Designing a nanobody against a putative quinol monooxygenase

The target is a putative quinol monooxygenase from Amycolatopsis sp.: MALTIVAKIKAKPEGVDQLVTALKAVAIPSREEAGCESYQLYLNPDDPTDLVMVETWADNDAIATHNKSPHFQALVADMTPLLAGPLDIQILKPAKDA

The starting nanobody, numbered sequentially along its chain: QVQLVESGGGSVQAGGSLRLSCAASGSILIIQEMGWFRQAPGKEREGVAALDTSDGRTYYADSVKGRFTVSLDNAKNTVYLQMNSLKPEDTALYYCAASLYGGILSRGVKSVLYWGQGTQVTVSA

Co-folded model of the target and the binder:
Amino acid sequence: MALTIVAKIKAKPEGVDQLVTALKAVAIPSREEAGCESYQLYLNPDDPTDLVMVETWADNDAIATHNKSPHFQALVADMTPLLAGPLDIQILKPAKDA
Amino acid sequence: QVQLVESGGGSVQAGGSLRLSCAASGSILIIQEMGWFRQAPGKEREGVAALDTSDGRTYYADSVKGRFTVSLDNAKNTVYLQMNSLKPEDTALYYCAASLYGGILSRGVKSVLYWGQGTQVTVSA
């Protein structure tokens, strides 16, 4: 069963460009993972500190593999000093017949 | 990276109490659930208790409900496991666990992103 992750990321104002660069960089190897169906960074045109990664994964095992991957672990290290607050991450499933 | 350091393990007689601590450091803003797993000799590692760091909601394995309490001190980034009315069956190596998502007890060891080194709890009859 495919699962969607919505990760809301709040950047410090001075860290926006660096964080966007790191998030774009992680998306490339993430899309190559066997269980990744999509991995897309979204920007808020009205507030550059609001960043959202929307991901679709084949199942929970695929998500676990991604979180343990070297590219995701590198992202964690790079983004932590750039965060204005805690991440807000949801795992979602499609609504039926939506 | 997130580092998890457990303390508070030891030996106690049945009916006794112990309090385990797990101090978290590093990239802690990415952690949304923390908790405790345990592994007895010859058994698979199993979930014991978990806490959602965003709203403080707690979850317990059936075998420990009413005896164990998990709690969080946000100022110290430390999760505790208060273990009361201990039984010999609670003897195990206890591991602190952290995840990006909730549900670590139901999803199991594969959902845990960071582990502590483990602290031994021994309960004598």

All structures and binding outcomes here are model predictions, and experiments might show something different.

Design 1 makes the change R107K in the binder's CDR3 loop, where arginine only grazes target N60. Does this variant hold the target more tightly?

Result: Seemingly not; its predicted grip loosens. No reliable pose emerges, and so faint a contact does not explain the decline.

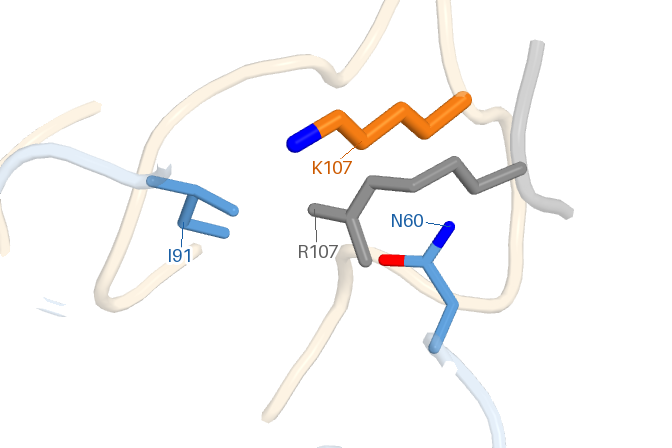
R107K near target N60 and I91, with the old side chain gray, the new one orange and target residues blue. Throughout, dashed lines are the polar contacts of just the one model drawn; the text counts only contacts that most of the models share.

In CDR1, binder L29 rests against target L83, G85 and P86 and shares a backbone hydrogen bond with L87. What does L29W, design 2, do to the strength of the complex?

Result: It is predicted to weaken it, leaving the pose uncertain. Tryptophan may be too bulky to lie against this target loop.

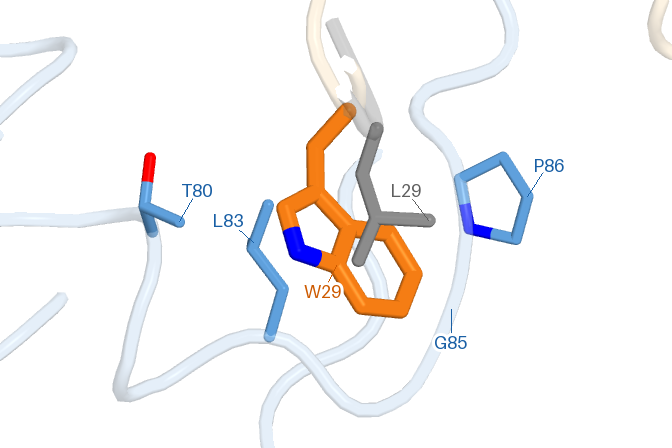
L29W beside target T80, L83, G85 and P86.

Design 3 combines L29I, at that same loop, with G102K and K110W in CDR3. Binder G102 has no lasting contact, and K110 only brushes target D61 and A64. Should we expect the binder to improve?

Result: Yes, improvement is expected, and all three changes carry forward. Binder I29 keeps target L83 and G85, K102 finds no steady partner, and W110 settles against target N60, I63 and I91. Binder Q32 stops packing against target I89. The tryptophan ring plausibly helps by covering two nonpolar side chains, though this design cannot apportion the credit.

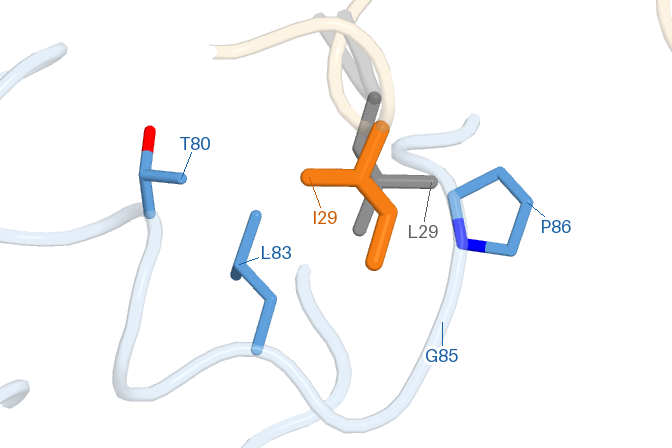
L29I beside target T80, L83, G85 and P86.

In the best design so far, Q32 of CDR1 hydrogen-bonds to the backbone of target L87. With Q32F, design 4, would the binder hold on more firmly?

Result: No, far less firmly in the prediction, and without a dependable pose. Phenylalanine cannot make that hydrogen bond, and its ring may crowd the target backbone.

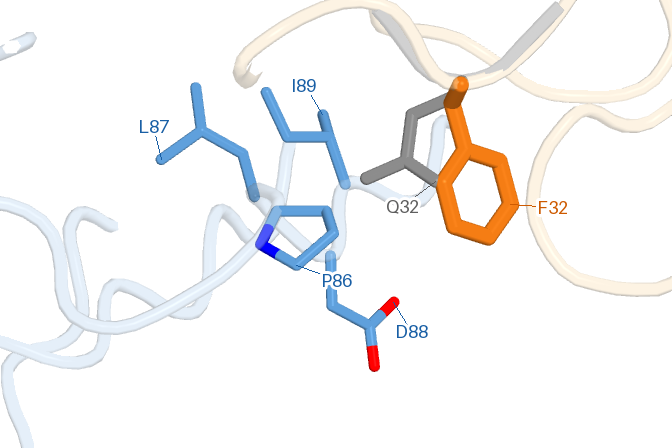
Q32F near target P86, L87, D88 and I89.

Design 5 brings I29E and I30P to CDR1 and Y114V to CDR3. Binder I29 touches target L83 and G85, I30 lies against target V76 and L87, and Y114 skims target Q73 and V76. Do these changes reduce affinity?

Result: Yes, predicted affinity falls sharply, and no clear pose remains. A charge beside nonpolar surface, a proline constraining the loop or the lost aromatic ring could each contribute.

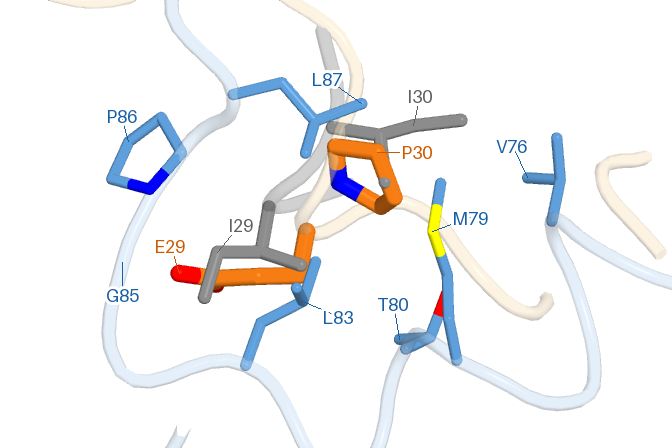
I30P and I29E near target V76, L83, G85 and L87.

Design 6 makes the change Q32L, at the binder glutamine that bonds to the backbone of target L87. Does this variant hold the target more tightly?

Result: Seemingly not; its modelled grip loosens greatly and its placement is uncertain. Leucine is close to glutamine in size, which suggests that losing the polar amide matters more than bulk.

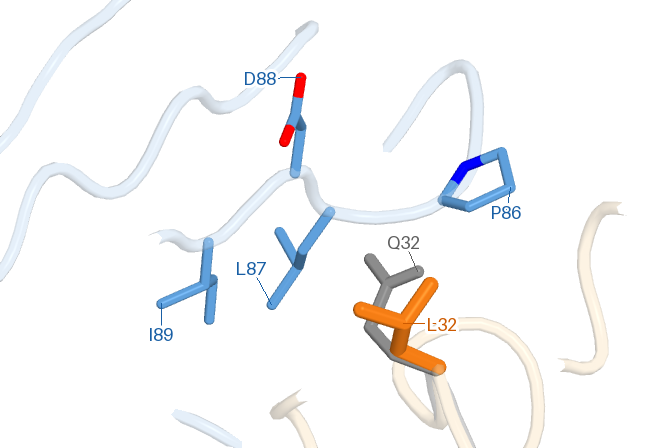
Q32L, laid onto the earlier design's pose, near target L87, D88 and I89.

Design 7 alters CDR3 with L100I, V109K and W110K. Binder L100 meets target F72 and I89, V109 has no stable contact, and W110 covers target N60, I63 and I91. What happens to the strength of the complex?

Result: The computed complex is much weaker. Binder I100 keeps the same partners, K109 gains none, and K110 forms a salt bridge with target D61. Binder Q32 picks up target D88 and the I89 backbone. Losing the tryptophan's packing probably outweighs these gains, although the changes are not separated here.

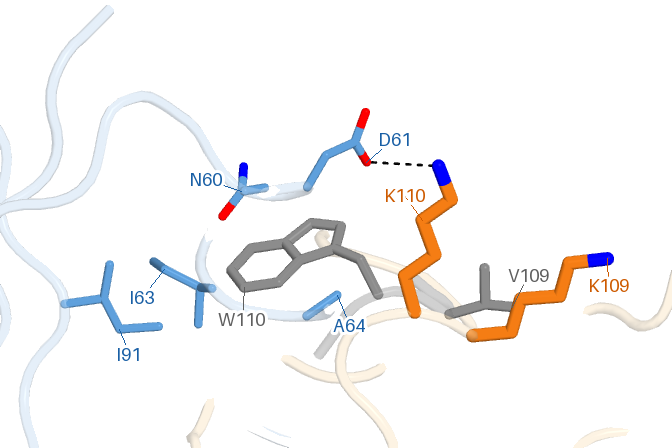
W110K and V109K near target N60, D61, I63 and I91.

Design 8 applies R107K to the best design so far, in which binder R107 leans on target I91. Should we expect an improvement?

Result: Yes, better binding is expected, and R107K is kept. K107 only grazes target I91, but binder L113 gains target F72, and binder Y114 packs against and hydrogen-bonds to target Q73. The benefit may therefore be indirect. The same change hurts in design 1, so its effect appears to depend on the surrounding sequence.

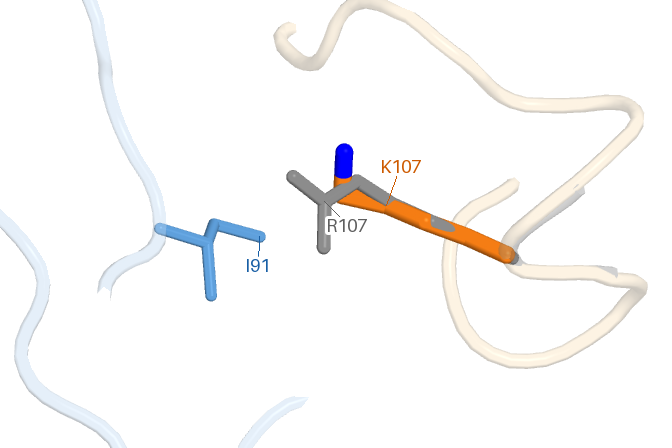
R107K beside target I91.

Design 9 combines I30T, Q32K and Y101F. Binder I30 touches target V76 and L87, and Q32 bonds to the L87 backbone. In CDR3, Y101 nestles among target I5, I63, N67, I89 and I91, hydrogen-bonding to N67. Would this binder hold on more firmly?

Result: No, it is predicted to hold far less firmly. Binder T30 loses target L87, K32 hardly reaches it, and F101 keeps its packing without the hydrogen bond. Although binder I29 gains target T80, the loosened hold on L87 is a plausible cause.

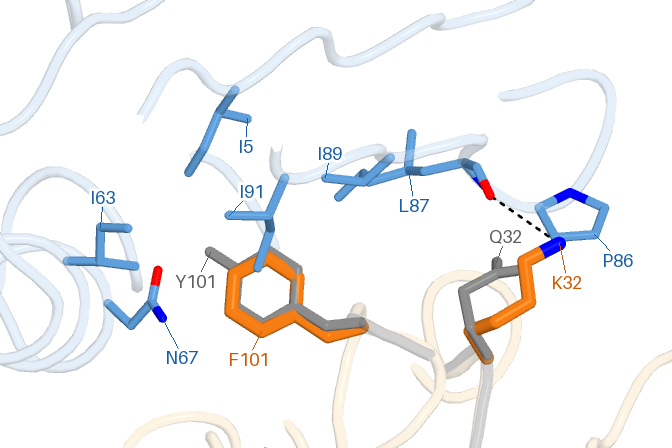
Y101F and Q32K among target I5, I63, N67, L87, I89 and I91.

In CDR1, binder S27 touches and hydrogen-bonds to T80 on a target helix. Does S27L, design 10, reduce affinity?

Result: Yes, modelled affinity drops. Leucine meets target A77 and T80 but cannot supply the hydrogen bond. Binder I30 gains target T80, while I29 loses target G85 and Y114 loses target Q73. A small polar residue may seat the loop better.

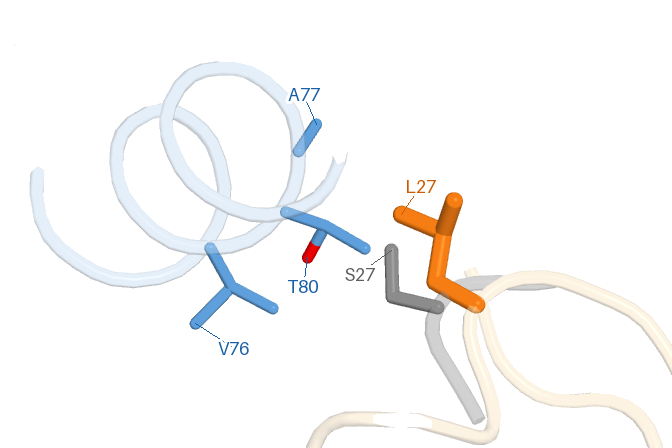
S27L beside target V76, A77 and T80.

Design 11 makes S27N, I30F and Y101L, at binder positions that respectively contact target T80, the V76 and L87 pair, and the isoleucine cluster beside N67. Does it hold the target more tightly?

Result: Seemingly not; its predicted grip is far looser, and the pose changes. Binder F30 takes over the tyrosine's site, L101 moves to target Q73, V76 and A77, and N27 bonds to the target's I89 backbone. This hints that the cluster favors an aromatic ring, even one from another loop.

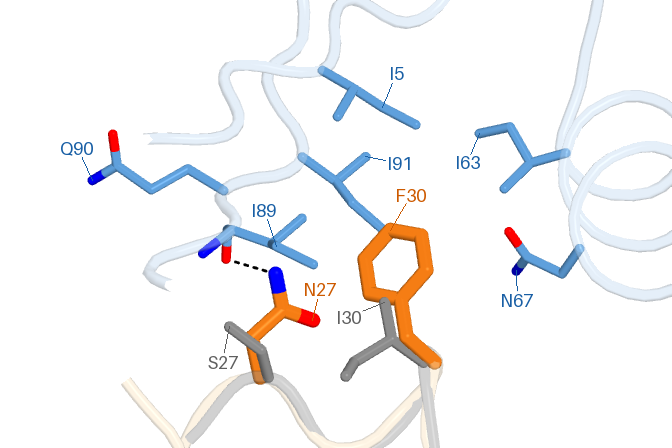
I30F and S27N near target I5, I63, N67, I89 and I91, with the old binder laid onto the new pose.

Design 12 joins I30A, L100I and Y101Q. Binder I30 rests on target V76 and L87, L100 on target F72 and I89, and Y101 in the isoleucine cluster. What do these changes do to the complex?

Result: They weaken it greatly in the prediction, with no trustworthy pose. Shrinking position 30 and removing the ring at 101 probably sacrifice nonpolar packing, but no single change can be blamed.

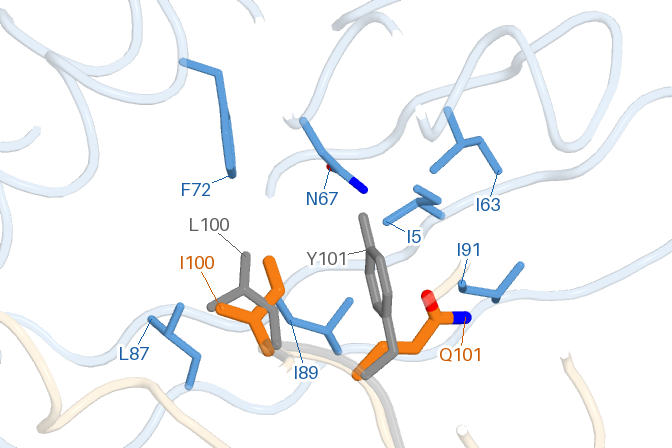
Y101Q and L100I, laid onto the earlier design's pose, near target I5, I63, N67, F72 and I89.

Design 13 makes Y101F alone, removing the hydroxyl from the binder ring that sits in the cluster and bonds to target N67. Should we expect the binder to improve?

Result: No, expect no meaningful difference, so tyrosine stays. F101 loses target N67 but keeps all four isoleucines. Binder Q32 shifts its bond from target L87 to I89, while binder L113 and Y114 lose packing against target F72 and Q73, respectively. The ring seems to matter more than its hydroxyl.

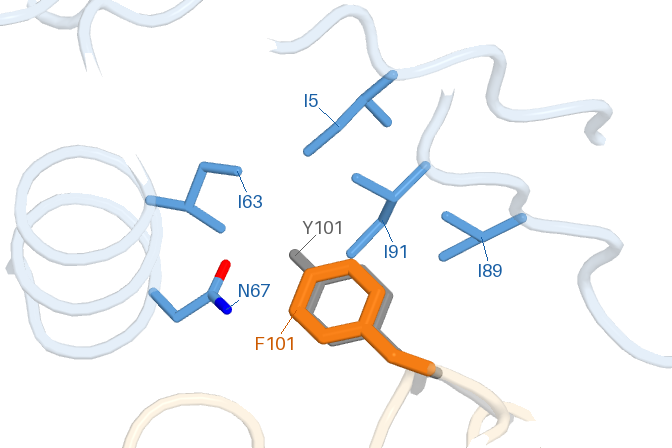
Y101F among target I5, I63, N67, I89 and I91.

Design 14 makes L100I alone, where the binder's leucine contacts target F72 and I89. Would the binder hold on more firmly?

Result: Yes, more firmly by prediction, and L100I carries forward. Its partners are unchanged, so the contacts do not explain the gain; isoleucine's branching may simply fit better. Its companion changes probably mask any benefit in designs 7 and 12.

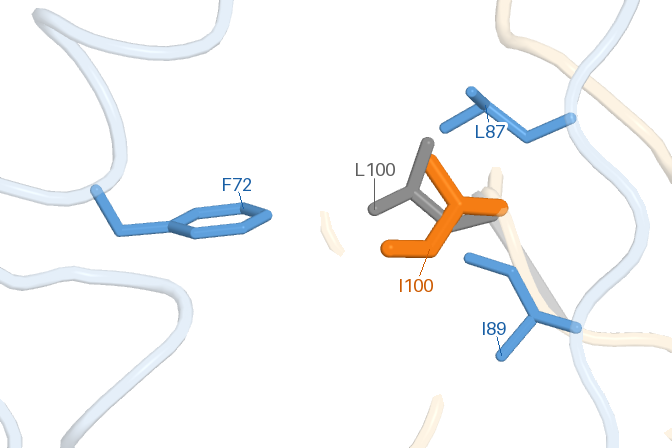
L100I beside target F72, L87 and I89.

Design 15 makes Y101Q, at the binder tyrosine that contacts the target's isoleucine cluster and N67. Does this reduce affinity?

Result: Yes, computed affinity falls steeply, and the pose is unresolved. Glutamine can form hydrogen bonds but lacks a broad nonpolar face. Since phenylalanine is tolerated, the missing ring is the likely reason.

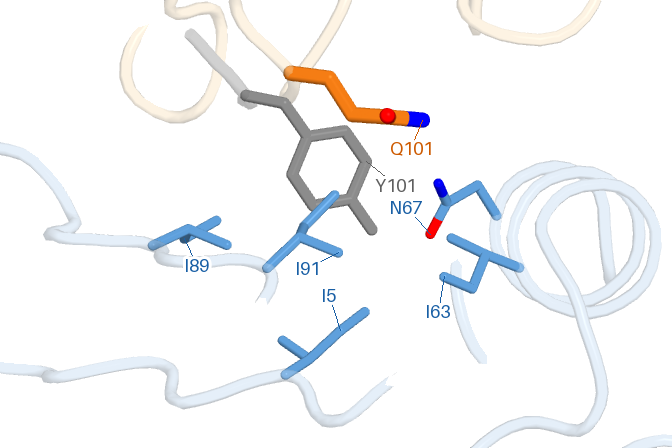
Y101Q among target I5, I63, N67, I89 and I91.

Binder Y114 lies against Q73 on a target helix and hydrogen-bonds to it. Does the Y114R variant, design 16, hold the target more tightly?

Result: Seemingly not; its predicted grip loosens greatly. Arginine keeps a hydrogen bond to Q73 but not the packing. Binder I29 also loses target L83, and binder L113 loses target N67, suggesting that the tyrosine helps steady the wider interface.

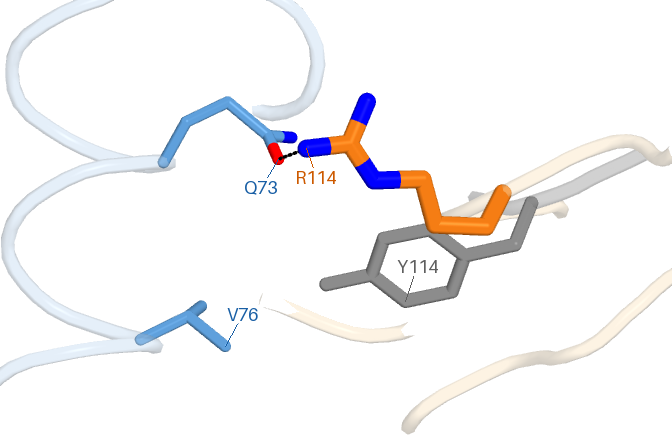
Y114R beside target Q73 and V76.

Design 17 makes W110K alone, where the binder's tryptophan covers target N60, I63 and I91. What does this do to the strength of the complex?

Result: It is predicted to weaken it severely. Lysine gives up those partners to touch target D61 and form a salt bridge with it. This isolates the value of W110, whose broad packing seems worth much more than that charge pair.

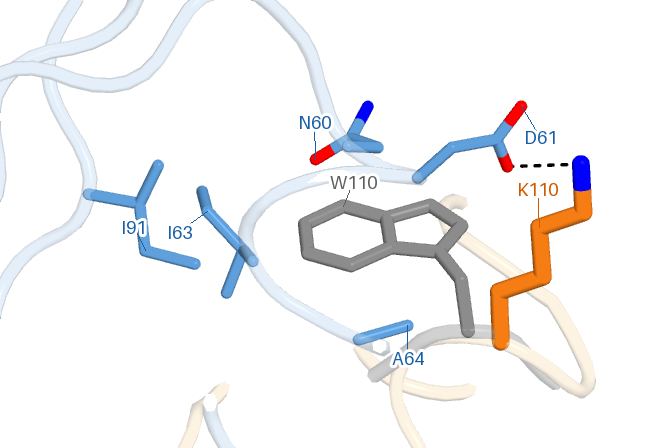
W110K near target N60, D61, I63, A64 and I91.

The best overall is design 14, which carries L29I, L100I, G102K, R107K and K110W. It is predicted to bind far better than the starting nanobody, with moderate confidence in its modelled interface.

Its sequence: QVQLVESGGGSVQAGGSLRLSCAASGSIIIIQEMGWFRQAPGKEREGVAALDTSDGRTYYADSVKGRFTVSLDNAKNTVYLQMNSLKPEDTALYYCAASIYKGILSKGVWSVLYWGQGTQVTVSA

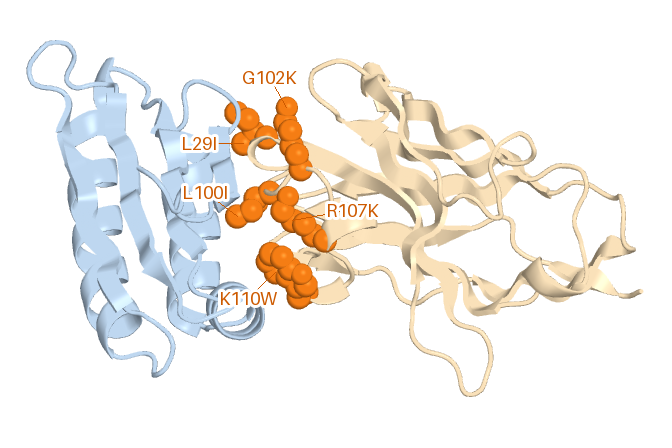
The final complex, with the target pale blue, the binder pale orange and side chains that differ from the start as orange spheres.

The predictions favor a binder that covers the target's nonpolar surface with CDR3. That means an aromatic ring at binder position 101, tyrosine or phenylalanine, against target I5, I63, I89 and I91, and tryptophan at 110 over target N60, I63 and I91. They also favor isoleucine at 100 against target F72 and I89, and tyrosine at 114 against target Q73. Lysine at 107 helps only once the changes of design 3 are present, and the separate worth of L29I and G102K is unknown.

In CDR1, the predictions favor medium-sized nonpolar side chains at 29 and 30 against target V76, L83 and L87. These are flanked by hydrogen bonds from binder S27 to target T80 and from binder Q32 to the target backbone. The changes to avoid, by these predictions, are leucine at 27, tryptophan at 29, nonpolar residues at 32, and flexible polar or charged side chains in place of the rings at 101, 110 and 114.